Sequence variants of a minibinder against a DUF2939 protein

The target is a DUF2939 domain-containing protein from Phenylobacterium.

Target sequence: MPLGGGAAMVRPMVRQFRAAALLALLLLAQACGRKGDAEPQAAAQGLLAAVASGDAKGFEDHTDREAVRADLRRQIAGLAQQSGLEVDGGPSDAALDRMIGPDLLHLVAAGTEAPLAAPPSPAQVALMSKRIDRDHVCVHDLTPAQACILTFARQPNGWRLVAMPAADRKIEVPAEPPKKG

Starting binder sequence: MIKKIKVKKNSKKYEKKLEKFIEKIGSAIEAILKIFRVEGDLVIYADEDPNTIKVVWEDEDGNEDDIIFRELEEQ

All structures and effects on binding described here are computed predictions, not laboratory measurements.

What happens when the binder takes threonine in place of Val43 and tyrosine in place of Asp66? Val43, on its first strand, has no steady target contact, while Asp66, on its third, grazes target Gly90 and Pro91.

The pair is predicted to strengthen binding, and this variant becomes the incumbent, the design on which further mutations are made. Thr43 makes no steady contact either, but Tyr66 lies against target Gly89 and Gly90. Glycines leave backbone exposed for a ring to cover, although neither mutation can be credited alone.

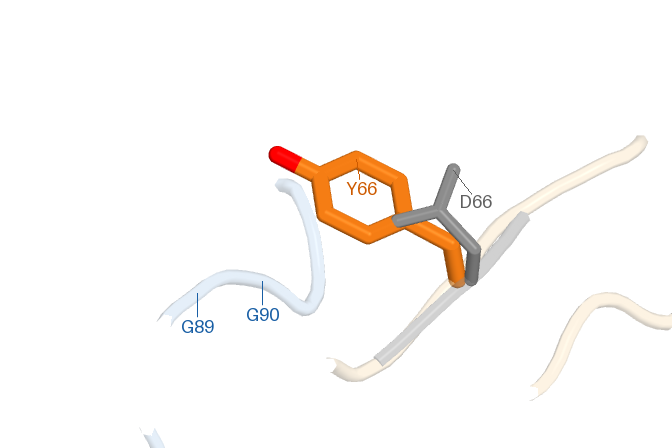
Tyrosine in place of binder Asp66 beside target Gly89 and Gly90, with the old side chain gray, the new one orange and target residues blue. The close-ups each come from a single predicted structure, whose polar contacts are dashed; the text follows the consensus of the predictions, so the two can differ.

Ile35, on the binder's helix, rests against target Ala166. What does leucine in its place do?

Predicted binding stays about level, so the incumbent stands. Leu35 touches target Met99 and Ala167 as well as Ala166, while binder Asn63 loses contact with target Arg98. This nonpolar patch seems to accept either isomer.

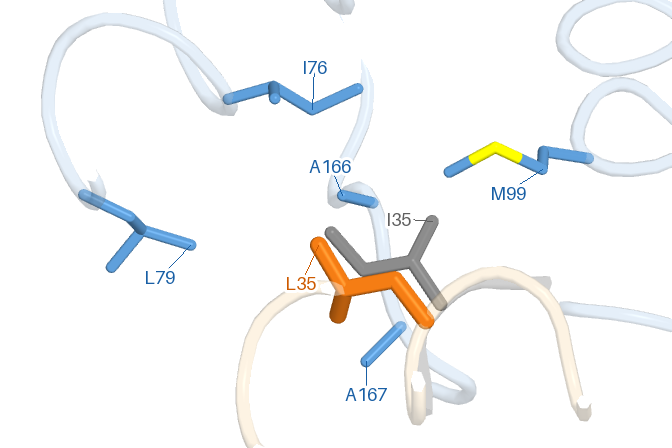
Leucine in place of binder Ile35, with target Ile76, Leu79, Met99, Ala166 and Ala167.

Binder Asp65, on the third strand, hydrogen-bonds to the side chain and backbone of target Ser92 and touches Ala95. How does glutamate in its place fare?

It is predicted to leave binding much the same and is not kept. Glu65 retains the bond to the serine side chain but loses the backbone one, while binder Glu60 and Asp61 gain salt bridges to target Arg98. These changes may offset each other.

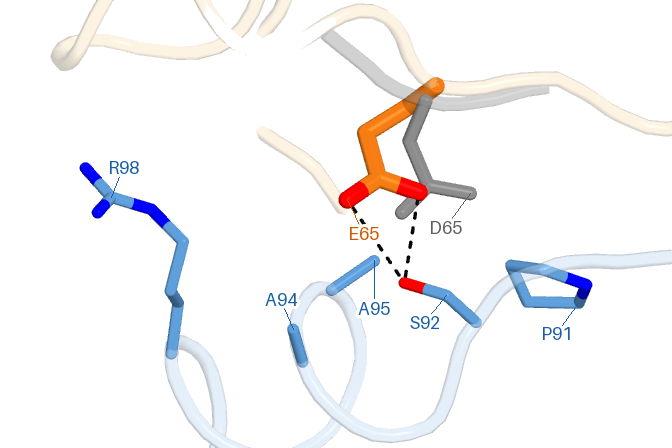
Glutamate in place of binder Asp65, near target Ser92, Ala95 and Arg98.

What follows from tyrosine in place of Ile25, a binder helix residue that leans on target Leu85?

This mutation is predicted to strengthen binding and joins the incumbent. Tyr25 meets the same leucine, and elsewhere binder Asp59 gains contact with target Arg98 as some other contacts lapse. The broad ring may cover the leucine better, though the contacts alone do not explain the gain.

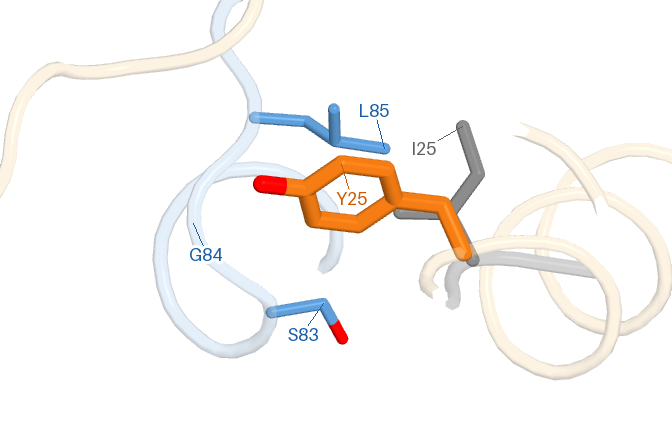
Tyrosine in place of binder Ile25, with target Ser83, Gly84 and Leu85.

Phe36, at the end of the binder's helix, sits among target Ile76, Pro91, Ala95 and Met99. What comes of methionine in its place?

Methionine is predicted to strengthen binding, and it is carried forward. It keeps those neighbors except Ala95, and new contacts join binder Ile29, Ile35 and Ile67 to target Leu85, Ala167 and Val87, respectively. A flexible nonpolar chain may let the surrounding surfaces settle together more closely than a rigid ring does.

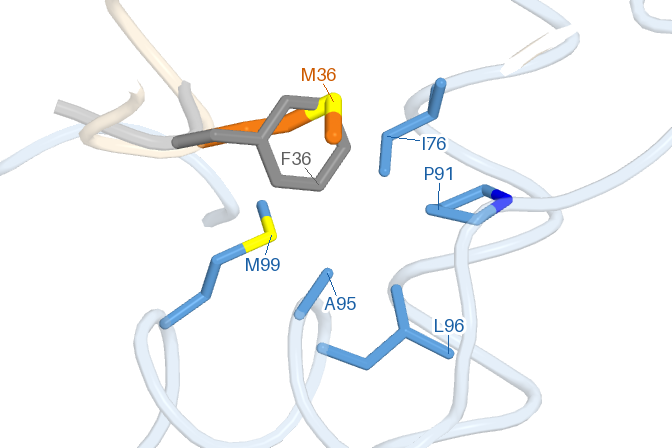
Methionine in place of binder Phe36, among target Ile76, Pro91, Ala95, Leu96 and Met99.

On the binder's third strand, Arg70 pairs its backbone with target Glu86 and forms a salt bridge with Asp88. Does lysine in its place matter?

Little changes in predicted binding, and arginine stays. Lys70 preserves the backbone bond and touches target Asp88 without the salt bridge, which suggests that this charge pair is dispensable.

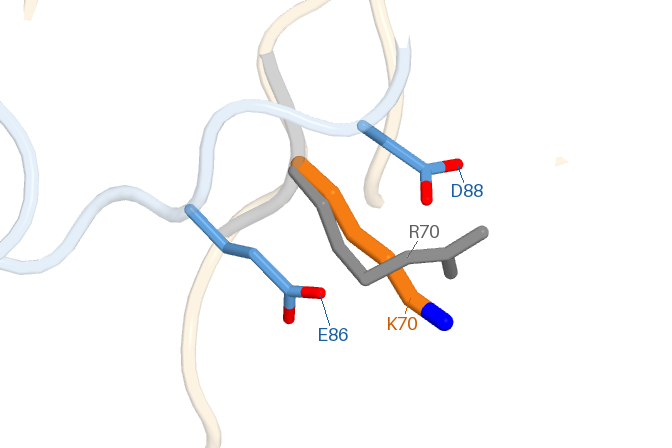
Lysine in place of binder Arg70, beside target Glu86 and Asp88.

How about valine in place of Ile32, where the binder's helix meets target Leu79 and Ala80?

The variant is predicted to bind about as well as the incumbent, which remains. Val32 reaches both residues, while binder Ile35 shifts from target Ala166 and Ala167 to Leu79. A smaller branched side chain apparently suffices.

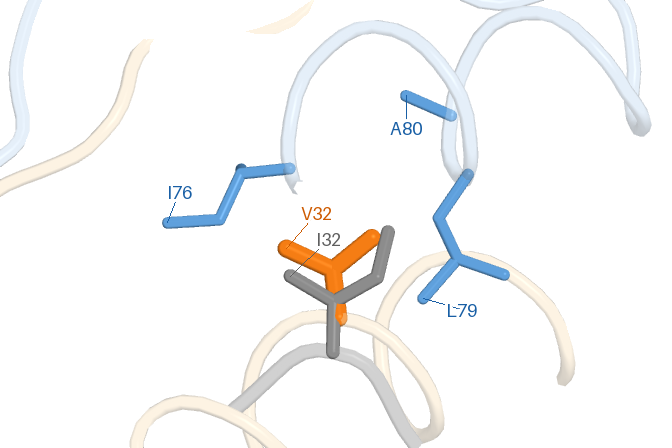
Valine in place of binder Ile32, with target Ile76, Leu79 and Ala80.

Binder Leu72, in the loop after the third strand, touches target Gln81, Gly84, Leu85 and Glu86, and shares a backbone hydrogen bond with Gly84. What is the effect of lysine in its place?

Modelled binding is essentially unchanged, so leucine is retained. Lys72 keeps the backbone bond and all those neighbors but Gln81, perhaps because its long carbon chain can stand in for leucine.

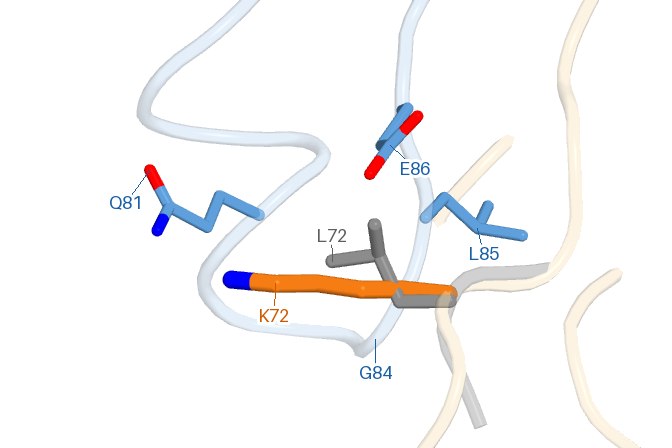
Lysine in place of binder Leu72, with target Gln81, Gly84, Leu85 and Glu86.

Gln75 ends the binder chain and has no lasting contact with the target. What does glutamate in its place bring?

No real difference in binding is predicted, and the mutation is set aside. Glu75 also finds no steady partner, so its charge probably lies too far away to matter.

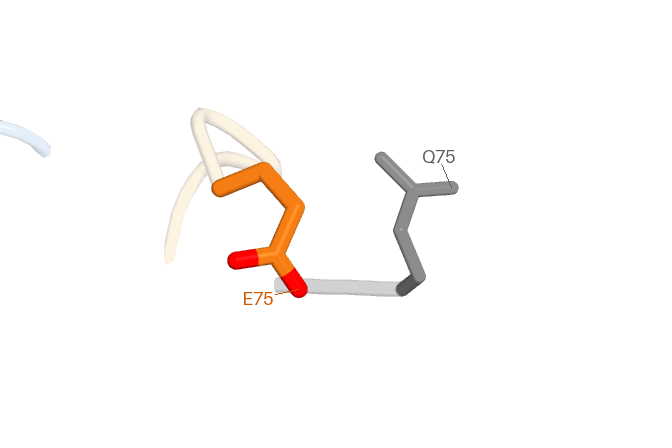
Glutamate in place of binder Gln75, with the old binder overlaid on the new pose and no target residue near enough to draw.

What if the binder has alanine in place of Leu72, the loop residue lying against target Gln81 and Gly84 through Glu86?

Predicted binding holds about steady, leaving the incumbent in place. Ala72 gives up target Gln81 and Leu85 but still touches Glu86 and bonds to the Gly84 backbone. Together with the lysine variant, this suggests that the side chain here contributes little.

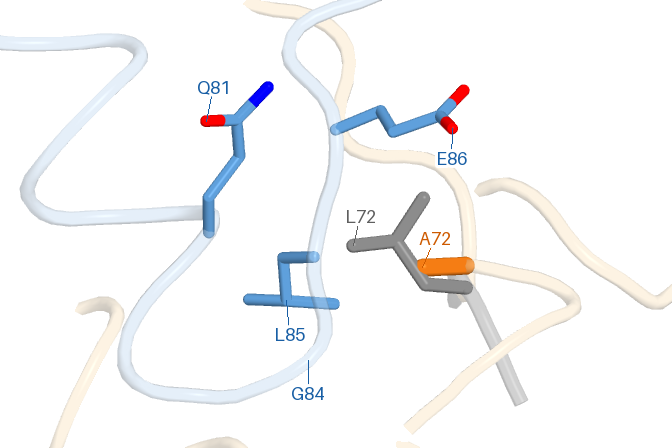
Alanine in place of binder Leu72, with target Gln81, Gly84, Leu85 and Glu86.

How does the binder respond to histidine in place of Arg37 together with proline in place of Ile67? Arg37, just past the helix, forms salt bridges with target Asp103 and Asp168, touches Leu104 and makes a backbone hydrogen bond to Arg98. Binder Ile67, on the third strand, rests on target Val87 and Pro91.

The combination is predicted to weaken binding greatly and is dropped. His37 touches target Leu104 and hydrogen-bonds to Asp168, but the salt bridges are gone. Pro67 only brushes target Asp88 and Gly90, and binder Tyr66 loses its glycine contacts. Proline restricts the backbone and lacks an amide hydrogen, so it may distort the strand, but this variant cannot separate the two mutations.

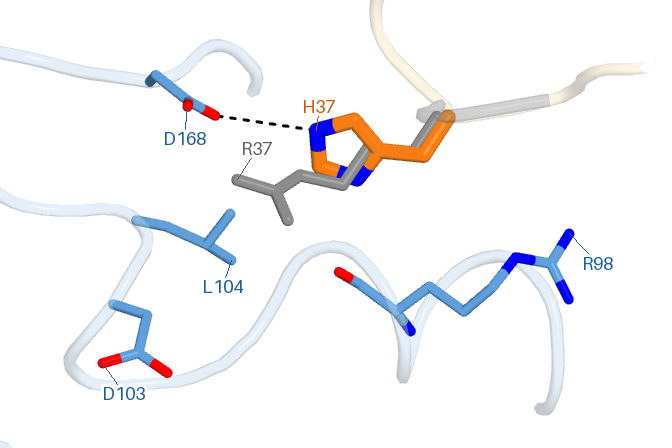
Histidine in place of binder Arg37, with target Arg98, Asp103, Leu104 and Asp168.

What results from leucine in place of Tyr66 plus valine in place of Ile68? On the binder's third strand, Tyr66 covers target Gly89 and Gly90, while Ile68 lies against target Asp88 and Gly89 and pairs with their backbone.

Binding is expected to be about the same, and neither mutation is adopted. Val68 preserves the pairing and packing, whereas Leu66 merely skims target Gly89 through Ser92. Valine suits strands much as isoleucine does, and the tyrosine's packing appears not to be essential.

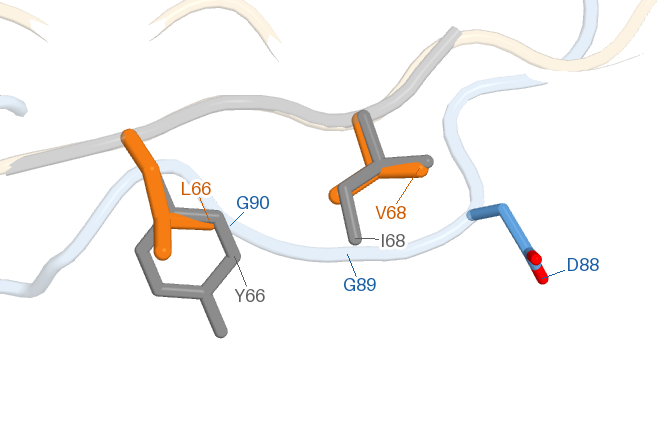
Valine in place of binder Ile68 and leucine in place of Tyr66, with target Asp88, Gly89 and Gly90.

Trp57, on the binder's second strand, makes only glancing contact with target Ala95. What happens with isoleucine in its place?

This change is predicted to weaken binding, so tryptophan stays. Ile57 has no steady target contact. Binder Met36 and Phe69 lose their contacts with target Ile76 and Ala80, respectively, although binder Asp65 gains a salt bridge to target Arg98. The large ring may support the binder's core and so position other residues at the interface.

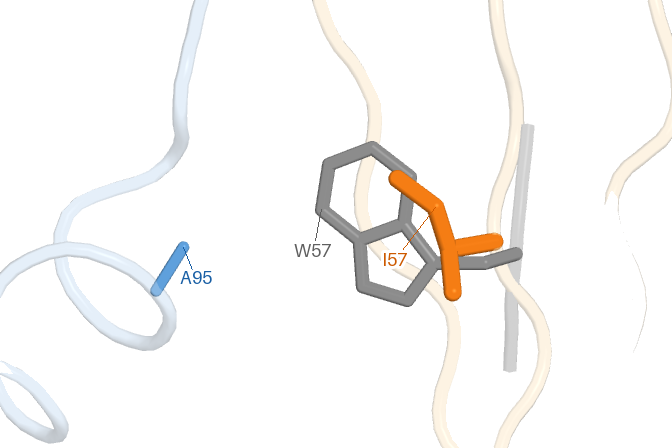
Isoleucine in place of binder Trp57, near target Ala95.

What does histidine in place of binder Arg37 do alone, given the arginine's salt bridges to target Asp103 and Asp168?

By itself it has little predicted effect on binding, and the incumbent is unchanged. His37 holds just a hydrogen bond to target Asp168, so the salt bridges seem optional. The earlier large loss therefore probably comes from Pro67, alone or in combination with the histidine.

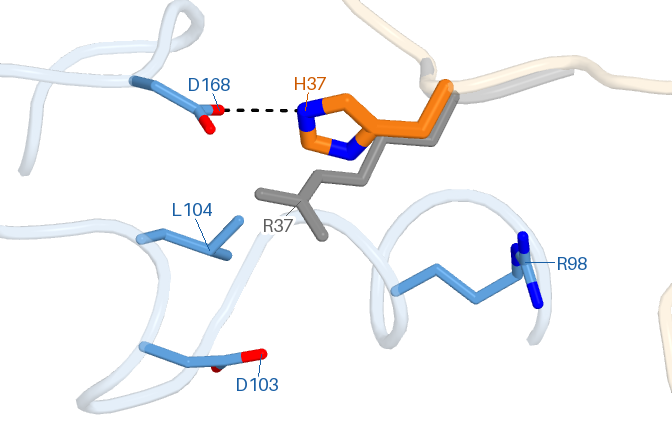
Histidine in place of binder Arg37, near target Arg98, Asp103, Leu104 and Asp168.

How does methionine in place of Ile67 compare, where the binder's strand touches target Val87 and Pro91?

The two designs are about even in predicted binding, and isoleucine remains. Met67 reaches the same partners. Unlike proline, it offers a nonpolar side chain on an ordinary backbone, which may be all this position needs.

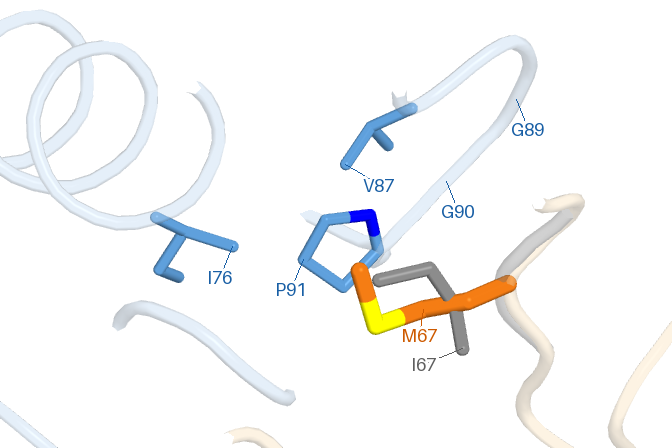
Methionine in place of binder Ile67, with target Ile76, Val87, Gly89, Gly90 and Pro91.

What about glutamine in place of Glu60 along with asparagine in place of Tyr66? Glu60, in a binder loop, hardly reaches target Arg98, and binder Tyr66 lies over target Gly89 and Gly90.

The pair is predicted neither to strengthen nor to weaken binding appreciably, and is not kept. Gln60 touches and hydrogen-bonds to target Arg98, while Asn66 only grazes target Gly90 through Ser92. The effects could cancel, but tyrosine has now been replaced in different ways without clear cost. The first variant's gain may thus owe something to removing Asp66 or adding Thr43.

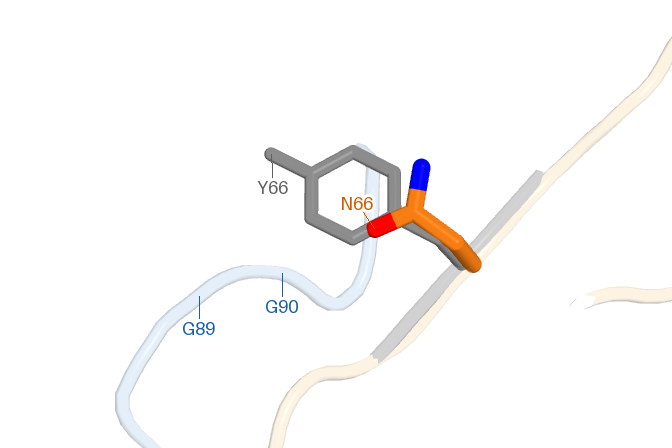
Asparagine in place of binder Tyr66, beside target Gly89 and Gly90.

The best design overall has tyrosine in place of Ile25, methionine in place of Phe36, threonine in place of Val43 and tyrosine in place of Asp66. Together these are predicted to strengthen binding greatly over the start, and the interface is modelled with confidence.

Best binder sequence: MIKKIKVKKNSKKYEKKLEKFIEKYGSAIEAILKIMRVEGDLTIYADEDPNTIKVVWEDEDGNEDYIIFRELEEQ

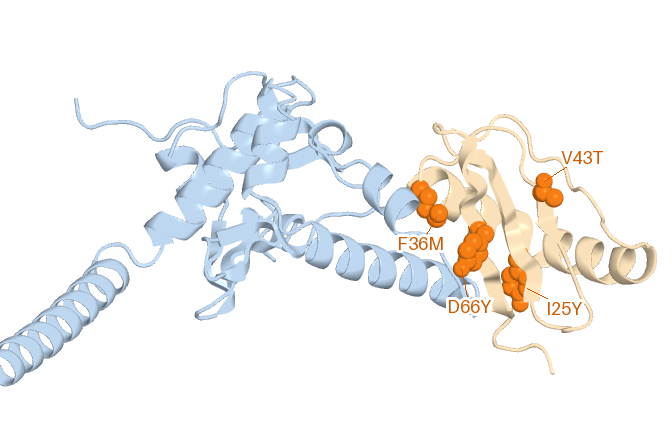
The whole complex, with the target pale blue, the binder pale orange and side chains that differ from the start as orange spheres.

For this target, the predictions favor a binder strand running along target Gly84 through Gly89, held by backbone hydrogen bonds from binder positions 68, 70 and 72, each of which tolerates a change of side chain. Binder position 67 suits isoleucine or methionine against target Val87 and Pro91. Binder Phe69, never varied, covers target Ala80, Leu85 and Val87, and either acidic residue at binder position 65 can hydrogen-bond to target Ser92.

They also favor a largely nonpolar face on the binder's helix: tyrosine at 25 against target Leu85, aliphatic residues at 32 and 35 against target Leu79, Ala80 and Ala166, and methionine over phenylalanine at 36 among target Ile76, Pro91 and Met99. Binder Thr43 and Tyr66 are supported only as a pair, and the salt bridges from either Arg37 or Arg70 appear dispensable. The predictions argue against trading binder Trp57 for the smaller isoleucine and, by inference, against proline within the pairing strand.